Nanobody variants against a proteasome beta subunit

The target was a proteasome beta subunit from Alveolata, part of the barrel that degrades cellular proteins.

Target sequence: MPDIHLFWTGQAPTEHRWSPYADNGGTCMGVAGEDFVVVAADTRLSQGYSIHTRDCSKVTQLTDKCVIASCGMKADAITLHKHLKARMVMYEHQHRKQPSVTAIAQMLATTLYYKRFFPYYTFNVLCGIDDEGKGAVYHYDAIGSFERVPYTTSGSGSSLVMSVLDAQIAKGNQTIDTPALDKRGIVELCKDVLSSVGERDIHTGDYGEIFLIDAAGVSPTRFDLKLD

Starting nanobody: EVQLVESGGGLVQPGGSLTLSCAASGFTLSTYDLAWYRQAPGKKRELVAGIDPRGYPDYMDSVKGRFTISRDNAKNSVYLQMNSLRAEDTAVYYCAAGDPRRGGGPDDFRYWGQGTLVTVSS

A model of the two together, with the target as the first chain:
Amino acid sequence: MPDIHLFWTGQAPTEHRWSPYADNGGTCMGVAGEDFVVVAADTRLSQGYSIHTRDCSKVTQLTDKCVIASCGMKADAITLHKHLKARMVMYEHQHRKQPSVTAIAQMLATTLYYKRFFPYYTFNVLCGIDDEGKGAVYHYDAIGSFERVPYTTSGSGSSLVMSVLDAQIAKGNQTIDTPALDKRGIVELCKDVLSSVGERDIHTGDYGEIFLIDAAGVSPTRFDLKLD
Amino acid sequence: EVQLVESGGGLVQPGGSLTLSCAASGFTLSTYDLAWYRQAPGKKRELVAGIDPRGYPDYMDSVKGRFTISRDNAKNSVYLQMNSLRAEDTAVYYCAAGDPRRGGGPDDFRYWGQGTLVTVSS
Repeated sequence: MPDIHLFWTGQAPTEHRWSPYADNGGTCMGVAGEDFVVVAADTRLSQGYSIHTRDCSKVTQLTDKCVIASCGMKADAITLHKHLKARMVMYEHQHRKQPSVTAIAQMLATTLYYKRFFPYYTFNVLCGIDDEGKGAVYHYDAIGSFERVPYTTSGSGSSLVMSVLDAQIAKGNQTIDTPALDKRGIVELCKDVLSSVGERDIHTGDYGEIFLIDAAGVSPTRFDLKLD
Repeated sequence: EVQLVESGGGLVQPGGSLTLSCAASGFTLSTYDLAWYRQAPGKKRELVAGIDPRGYPDYMDSVKGRFTISRDNAKNSVYLQMNSLRAEDTAVYYCAAGDPRRGGGPDDFRYWGQGTLVTVSS
């Protein structure tokens, strides 16, 4: 059983400030190519120093060419993904077609902002193929401010991921355009980066998932990360 | 002169109910985010409930199912119905109005009332 002294090392909430939020750890990223996107995330769900689940996906597929990856509190991510899907169903009923990735991006922003009084504790990356066939990656703050970017990351390992992506993709002159690497190169980079994060971040590990999104749709693959 | 004035506070037994009211003068509430905050002695002020201009409410977890926020734009007022009250609900309650394009933190609300005391005790 855990030592009671470790629970009460003076870090108990002071006064009466209770937070309903929990940080379940984990790391996700998205990298846009000219006509594809690579999404990567680990499957570890943790709280504090405890691993609760080793195989819990952070990625939800929204359309045949769009996914959302969410770090932060898993309970809020589940609720957010459910509400977003419900809004997408209503959109499809009204417009007789699925929303584009650009329409989903606006829909996610308003879904997050609607709860600005008590925000979803989620850090979201939305990825898909736009109406021009180009790879799209959107980065969100917790209350719905967002930006389309060539690559981004969220979660416990995000600072390490970003420094590697900056070095390998942005190398001096890279802008928001397609990275020099092709699909295979970006997939291997994301696998290598996530593996490196798993070696250094106790909240990232167990399994890694890769989602390649292109004109053929979403192609998931899976690989092992550090289990400790 | 712009004012928010709370009323309806008082002493109530645990398990009891109370309705707080907040009326605005000098400006129209209809386009504002409205909220109720509370502050117990020695504690930080905390957001209890908020309601946007369209009438969509949200609540802190400990009051969900017990408290109901509502707005009546025709009466230029916001209300907090408090049911199943507990000792820990004892606090000064403040109403607030803010621009819906801002966040829900206390610094994001422009107008504040002076507060009404709610005491829940046997």

The site comprised target residues F7, W8, Y113, Y114 and K115 in helices, and T9, R116, F117, F118 and I143 in loops. Numbering is sequential along each chain and follows no antibody scheme. All structures and effects on binding were computational judgments, and none was measured. Each design was made from, and compared with, the best so far, called the reference.

D33->R, in the binder's CDR1, was computed to be unfavorable. It replaced a short acid with a long, positive side chain, but neither this design nor the start could be placed reliably on the target, so no contact explained the result.

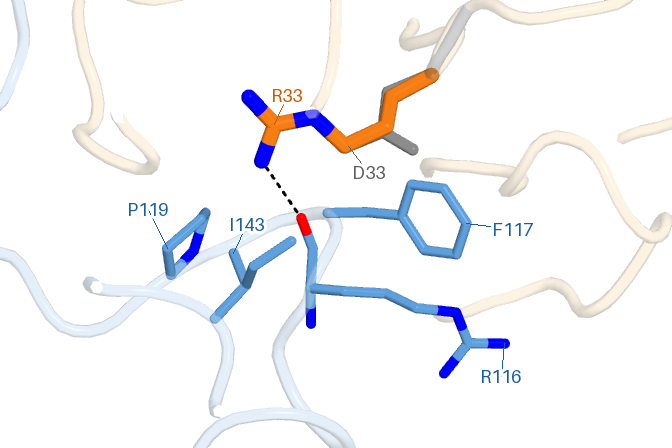
D33->R near target R116, F117, P119 and I143, with the old side chain gray, the new one orange and target residues blue. The close-ups each come from a single predicted structure, whose polar contacts are dashed; a bond that most other predictions lack is treated as absent in the text.

R54->L, in CDR2, was predicted to be harmless but no improvement, and the start remained the reference. The leucine found no consistent partner on the target, so its hydrophobic surface apparently went unused.

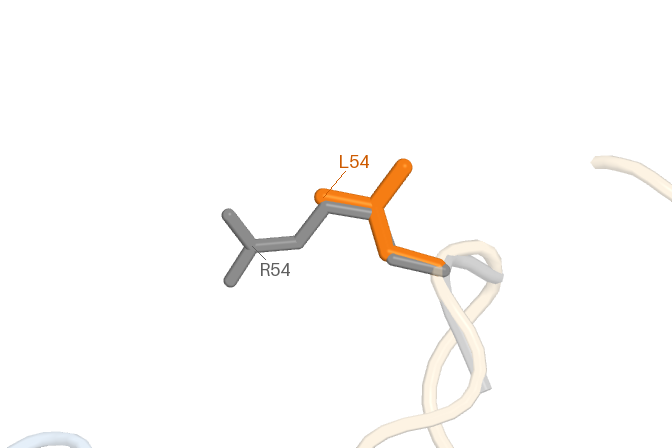
R54->L, with no target residue near enough to draw.

Y59->V, also in CDR2, gave a poorer predicted binder. An aromatic ring became a small branched side chain, but with the binding mode uncertain before and after, the cause stayed open.

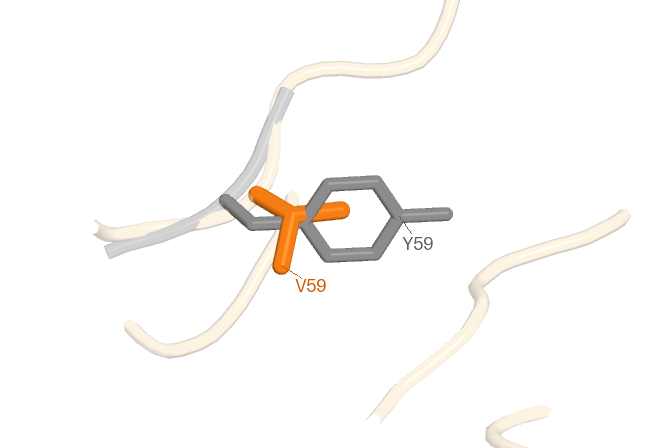
Y59->V, with no target residue in range.

Next door, D58->F was predicted to be harmful. This mutation traded a negative charge for a hydrophobic ring, and again there was no dependable complex to interpret.

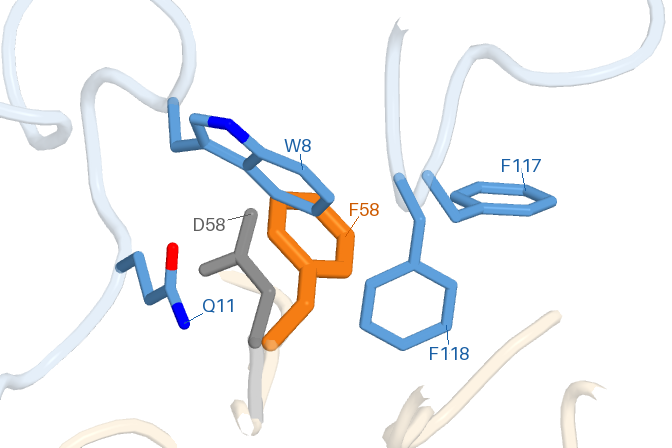
D58->F with target W8, Q11, F117 and F118.

G50->W, at the beginning of CDR2, was computed to be unfavorable. The largest side chain may have been hard to fit where there had been none, although the docking remained too uncertain to show that.

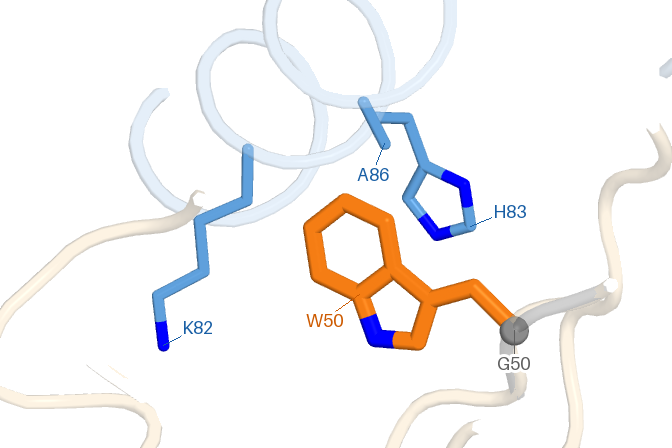
G50->W with target K82, H83 and A86.

R54->N produced a better predicted binder, which became the reference. The asparagine held no persistent contact with the target, leaving the gain unexplained. Removing the positive charge from this CDR2 position was probably not the whole story, since leucine had done that without benefit.

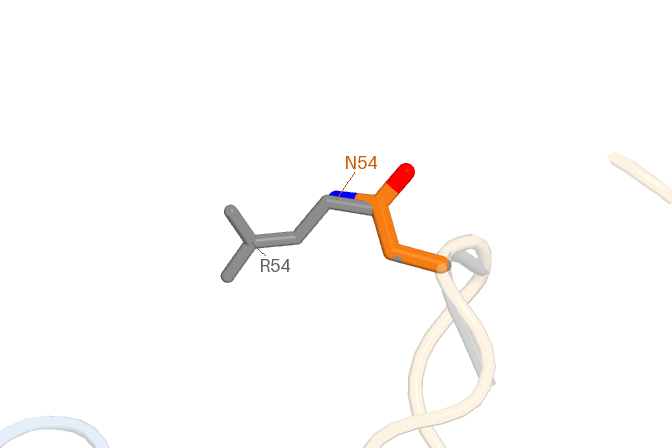
R54->N, with no target residue close enough to show.

In CDR3, G104->L was predicted to be helpful and was carried forward. The glycine had only grazed target R116 and F117, whereas the leucine packed against R116 and I143. The binder also moved, bringing its Y56 onto target Y113 and its D58 against target K115, with a hydrogen bond from D58 to the F117 backbone. The gain may have come from both the added hydrophobic packing and this reseating of CDR2.

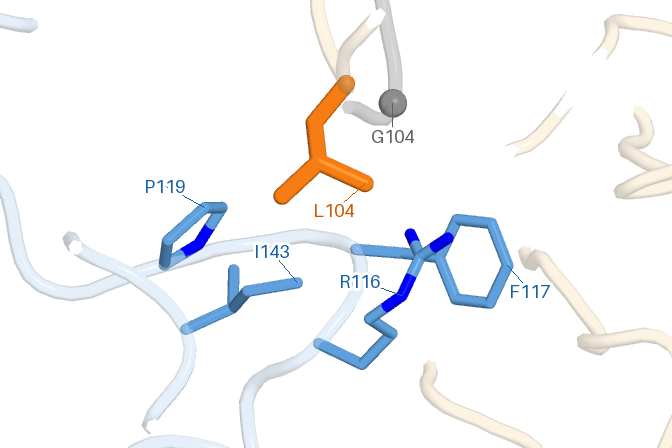
G104->L beside target R116, F117, P119 and I143.

D33->I was computed to be strongly unfavorable. In the reference, this CDR1 aspartate formed a salt bridge with target R116 and lay against F117. With isoleucine, the binder no longer had a credible placement. Neither isoleucine nor the earlier arginine could pair with R116, which suggested that the negative charge mattered.

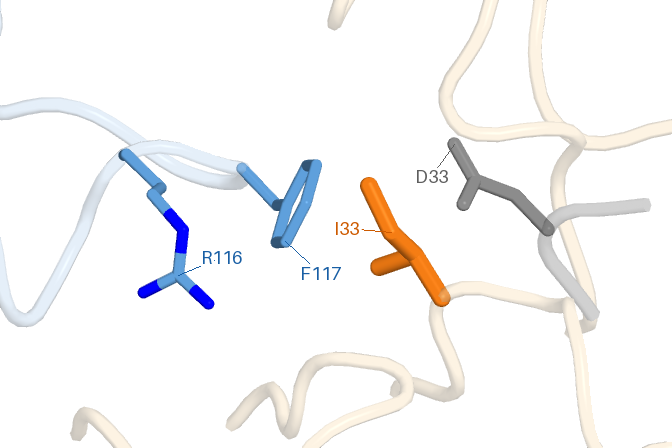
D33->I beside target R116 and F117.

D52->M, in CDR2, was computed to be favorable and gave the next reference. The aspartate had hydrogen-bonded to target Y113 and rested on Y113 and F117. Methionine instead lay against Y113, Y114 and R116, its flexible, nonpolar chain plausibly suiting the rings and the arginine's stem. As the binder shifted, its D58 gained a salt bridge to target K115 but lost hydrogen bonds to the F117 and F118 backbone. Binder Y56 also left Y113, and binder K64 approached the like-charged K115, so the improvement involved trade-offs.

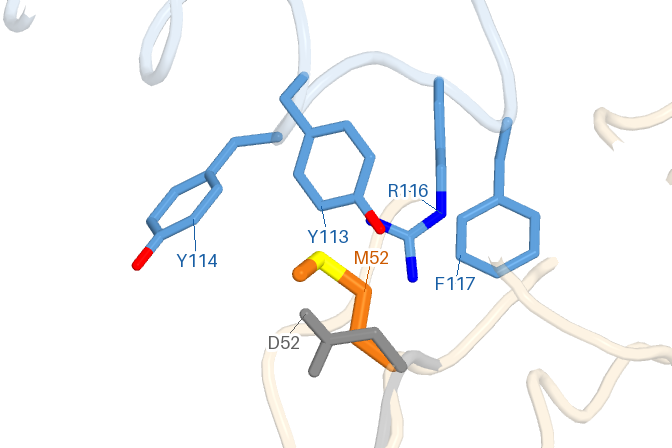
D52->M among target Y113, Y114, R116 and F117.

Y56->R, further along CDR2, made a far poorer predicted binder. The tyrosine had packed against target Y114, and the arginine design could not be docked with confidence. Likely reasons were the lost ring contact and an extra positive charge near a site already carrying K115 and R116.

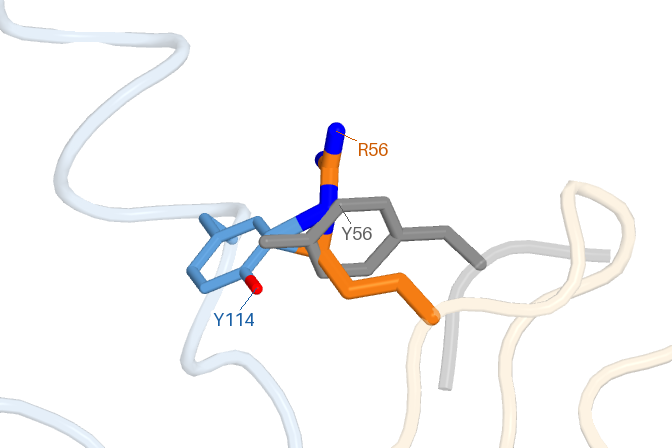
Y56->R beside target Y114.

The CDR3 charge reversal R110->E was computed to be neutral and was not kept. The binder shifted, but neither side chain engaged the target consistently. An added acid without a partner apparently offered little.

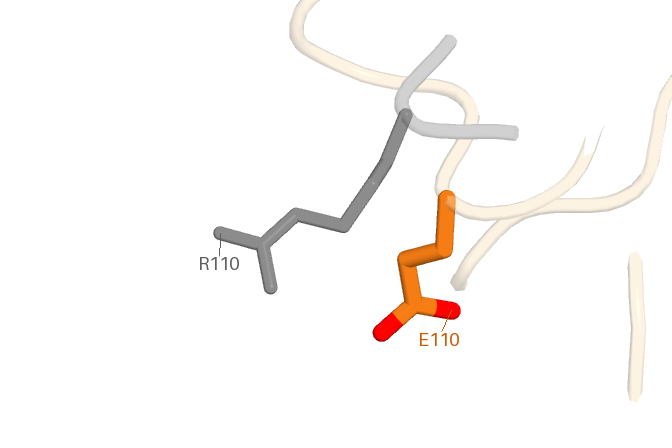
R110->E, with no target residue nearby to draw.

R102->Y and L104->G, made together in CDR3, were predicted to be helpful, and both entered the reference. Position 102 had no lasting target contact before or after. The restored glycine only brushed target R116 and F117, where leucine had been packing, and the binder shifted, with its M52 losing contact with target Y113. These contacts did not explain the gain, and neither mutation could be credited alone.

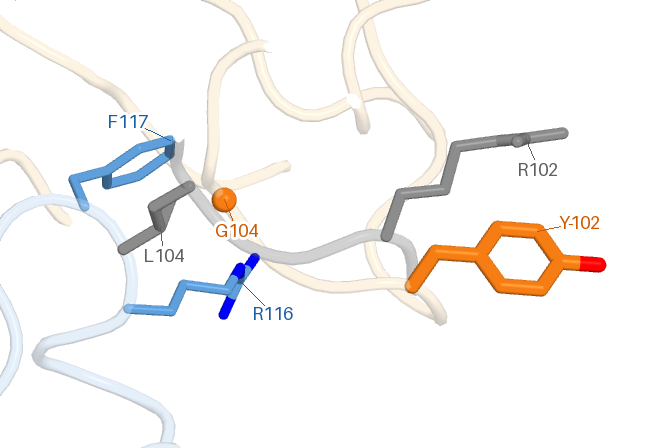
R102->Y and L104->G with target R116 and F117.

G50->P was predicted to be harmful. Glycine had made only glancing contact with target F117, while proline packed against F117 and F118 in a shifted complex. More contact therefore did not mean a better design, perhaps because the rigid ring strained the backbone or displaced neighboring interactions.

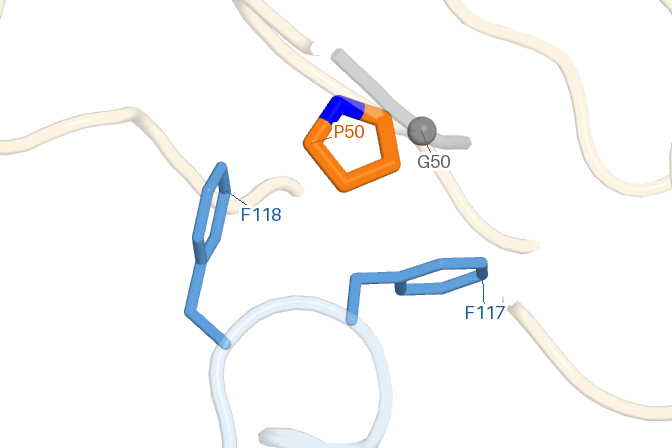
G50->P beside target F117 and F118.

Back in CDR1, D33->F yielded a much poorer predicted binder, with no well-defined position on the target. A ring might have replaced the aspartate's packing against target F117, but not its salt bridge to R116. Like the other mutations here, it pointed to a need for the acid.

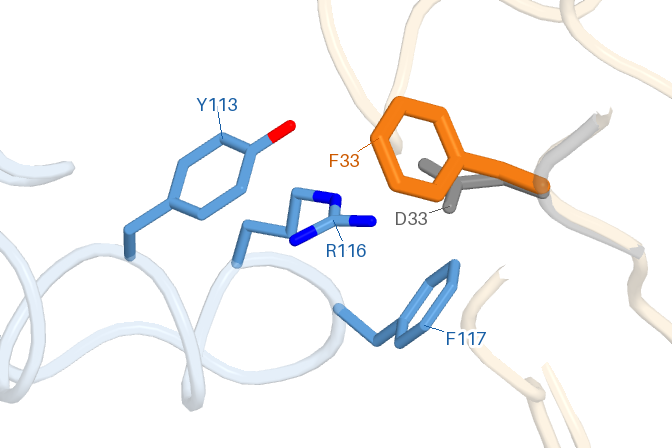
D33->F with target Y113, R116 and F117.

The CDR2 pair G50->L and M52->R was computed to be highly unfavorable, and no reliable complex emerged. Leucine added bulk beside target F117, while arginine put a positive charge where methionine had lain against target Y114 and R116. This design could not separate the two effects.

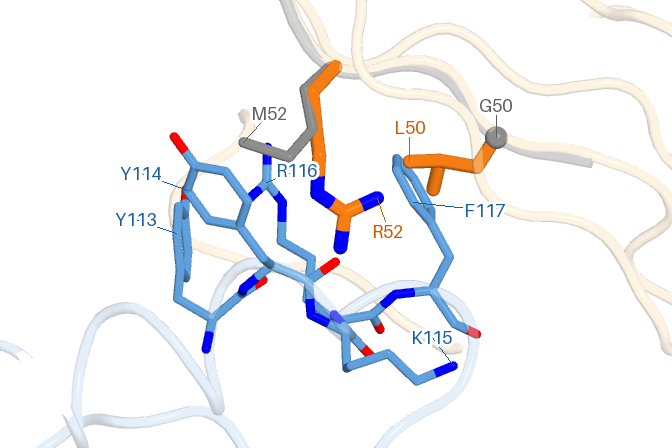
G50->L and M52->R with target Y113, Y114, K115, R116 and F117.

G50->L alone was predicted to be very harmful. Replacing the glycine that skimmed target F117 was enough to leave the docking unresolved, so the preceding design said little about R52. Together with tryptophan and proline, leucine suggested that position 50 had little room for a side chain.

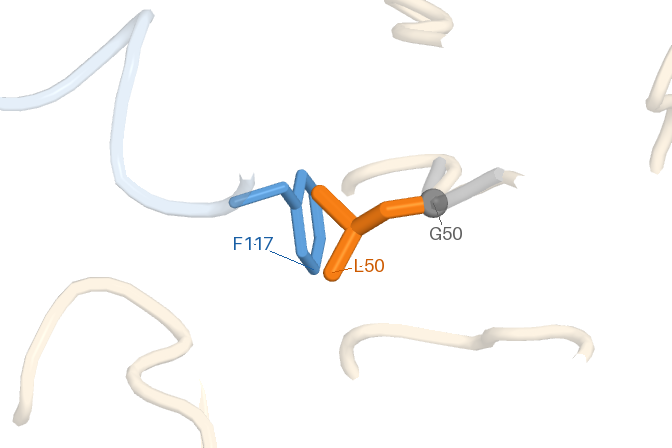
G50->L beside target F117.

G104->W, in CDR3, was computed to be strongly unfavorable. Glycine had sat lightly against target R116 and F117, and with tryptophan the binder lacked a trustworthy placement. Since leucine had helped in an earlier reference, the position could accept a side chain in some settings, but the broad indole was probably too much for this one.

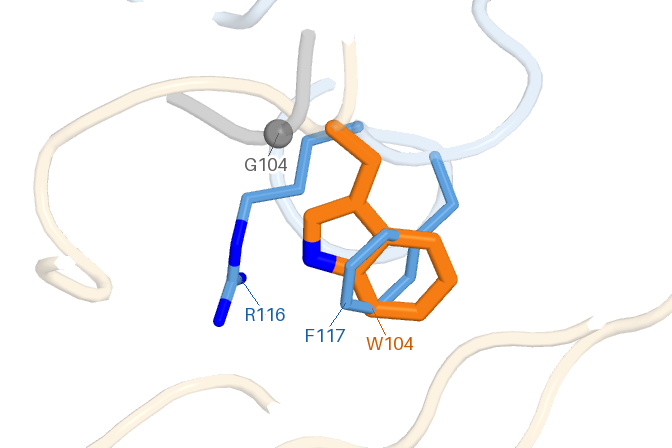
G104->W beside target R116 and F117.

The best design of the series carried D52->M, R54->N and R102->Y, with position 104 back at glycine. It was a far better predicted binder than the start, although confidence in its modelled interface was only moderate.

Its sequence: EVQLVESGGGLVQPGGSLTLSCAASGFTLSTYDLAWYRQAPGKKRELVAGIMPNGYPDYMDSVKGRFTISRDNAKNSVYLQMNSLRAEDTAVYYCAAGDPRYGGGPDDFRYWGQGTLVTVSS

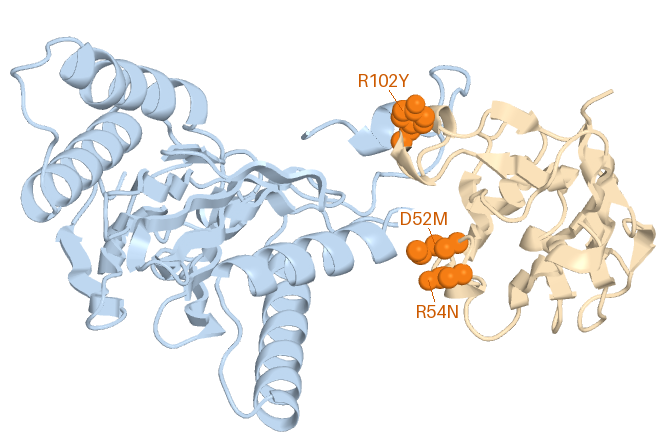
The whole final complex, with the target pale blue, the binder pale orange and side chains that differ from the start as orange spheres.

Overall, the predictions favored a binder that met the target's positive charges with well-placed acids and covered the surrounding rings with nonpolar side chains. Binder D33 paired with target R116, and binder D58 with target K115, both also resting against F117. Around target Y114, the binder supplied a flexible M52, an aromatic Y56 and a small, polar N54, which hydrogen-bonded to that tyrosine in the final model. The binder's framework L47 and M60 and its CDR3 F109 covered the target's F117 and F118 patch, while binder P106 lay on target W8 and the backbone of binder P100 hydrogen-bonded to target Y113. Those framework and CDR3 contacts were never tested by mutation.

The predictions also favored keeping binder G50 and Y59, and Y102 together with G104, though contacts explained neither tyrosine. They argued against replacing the acids at 33 and 58, filling position 50, exchanging the ring at 56 for arginine, or putting something as large as tryptophan at 104.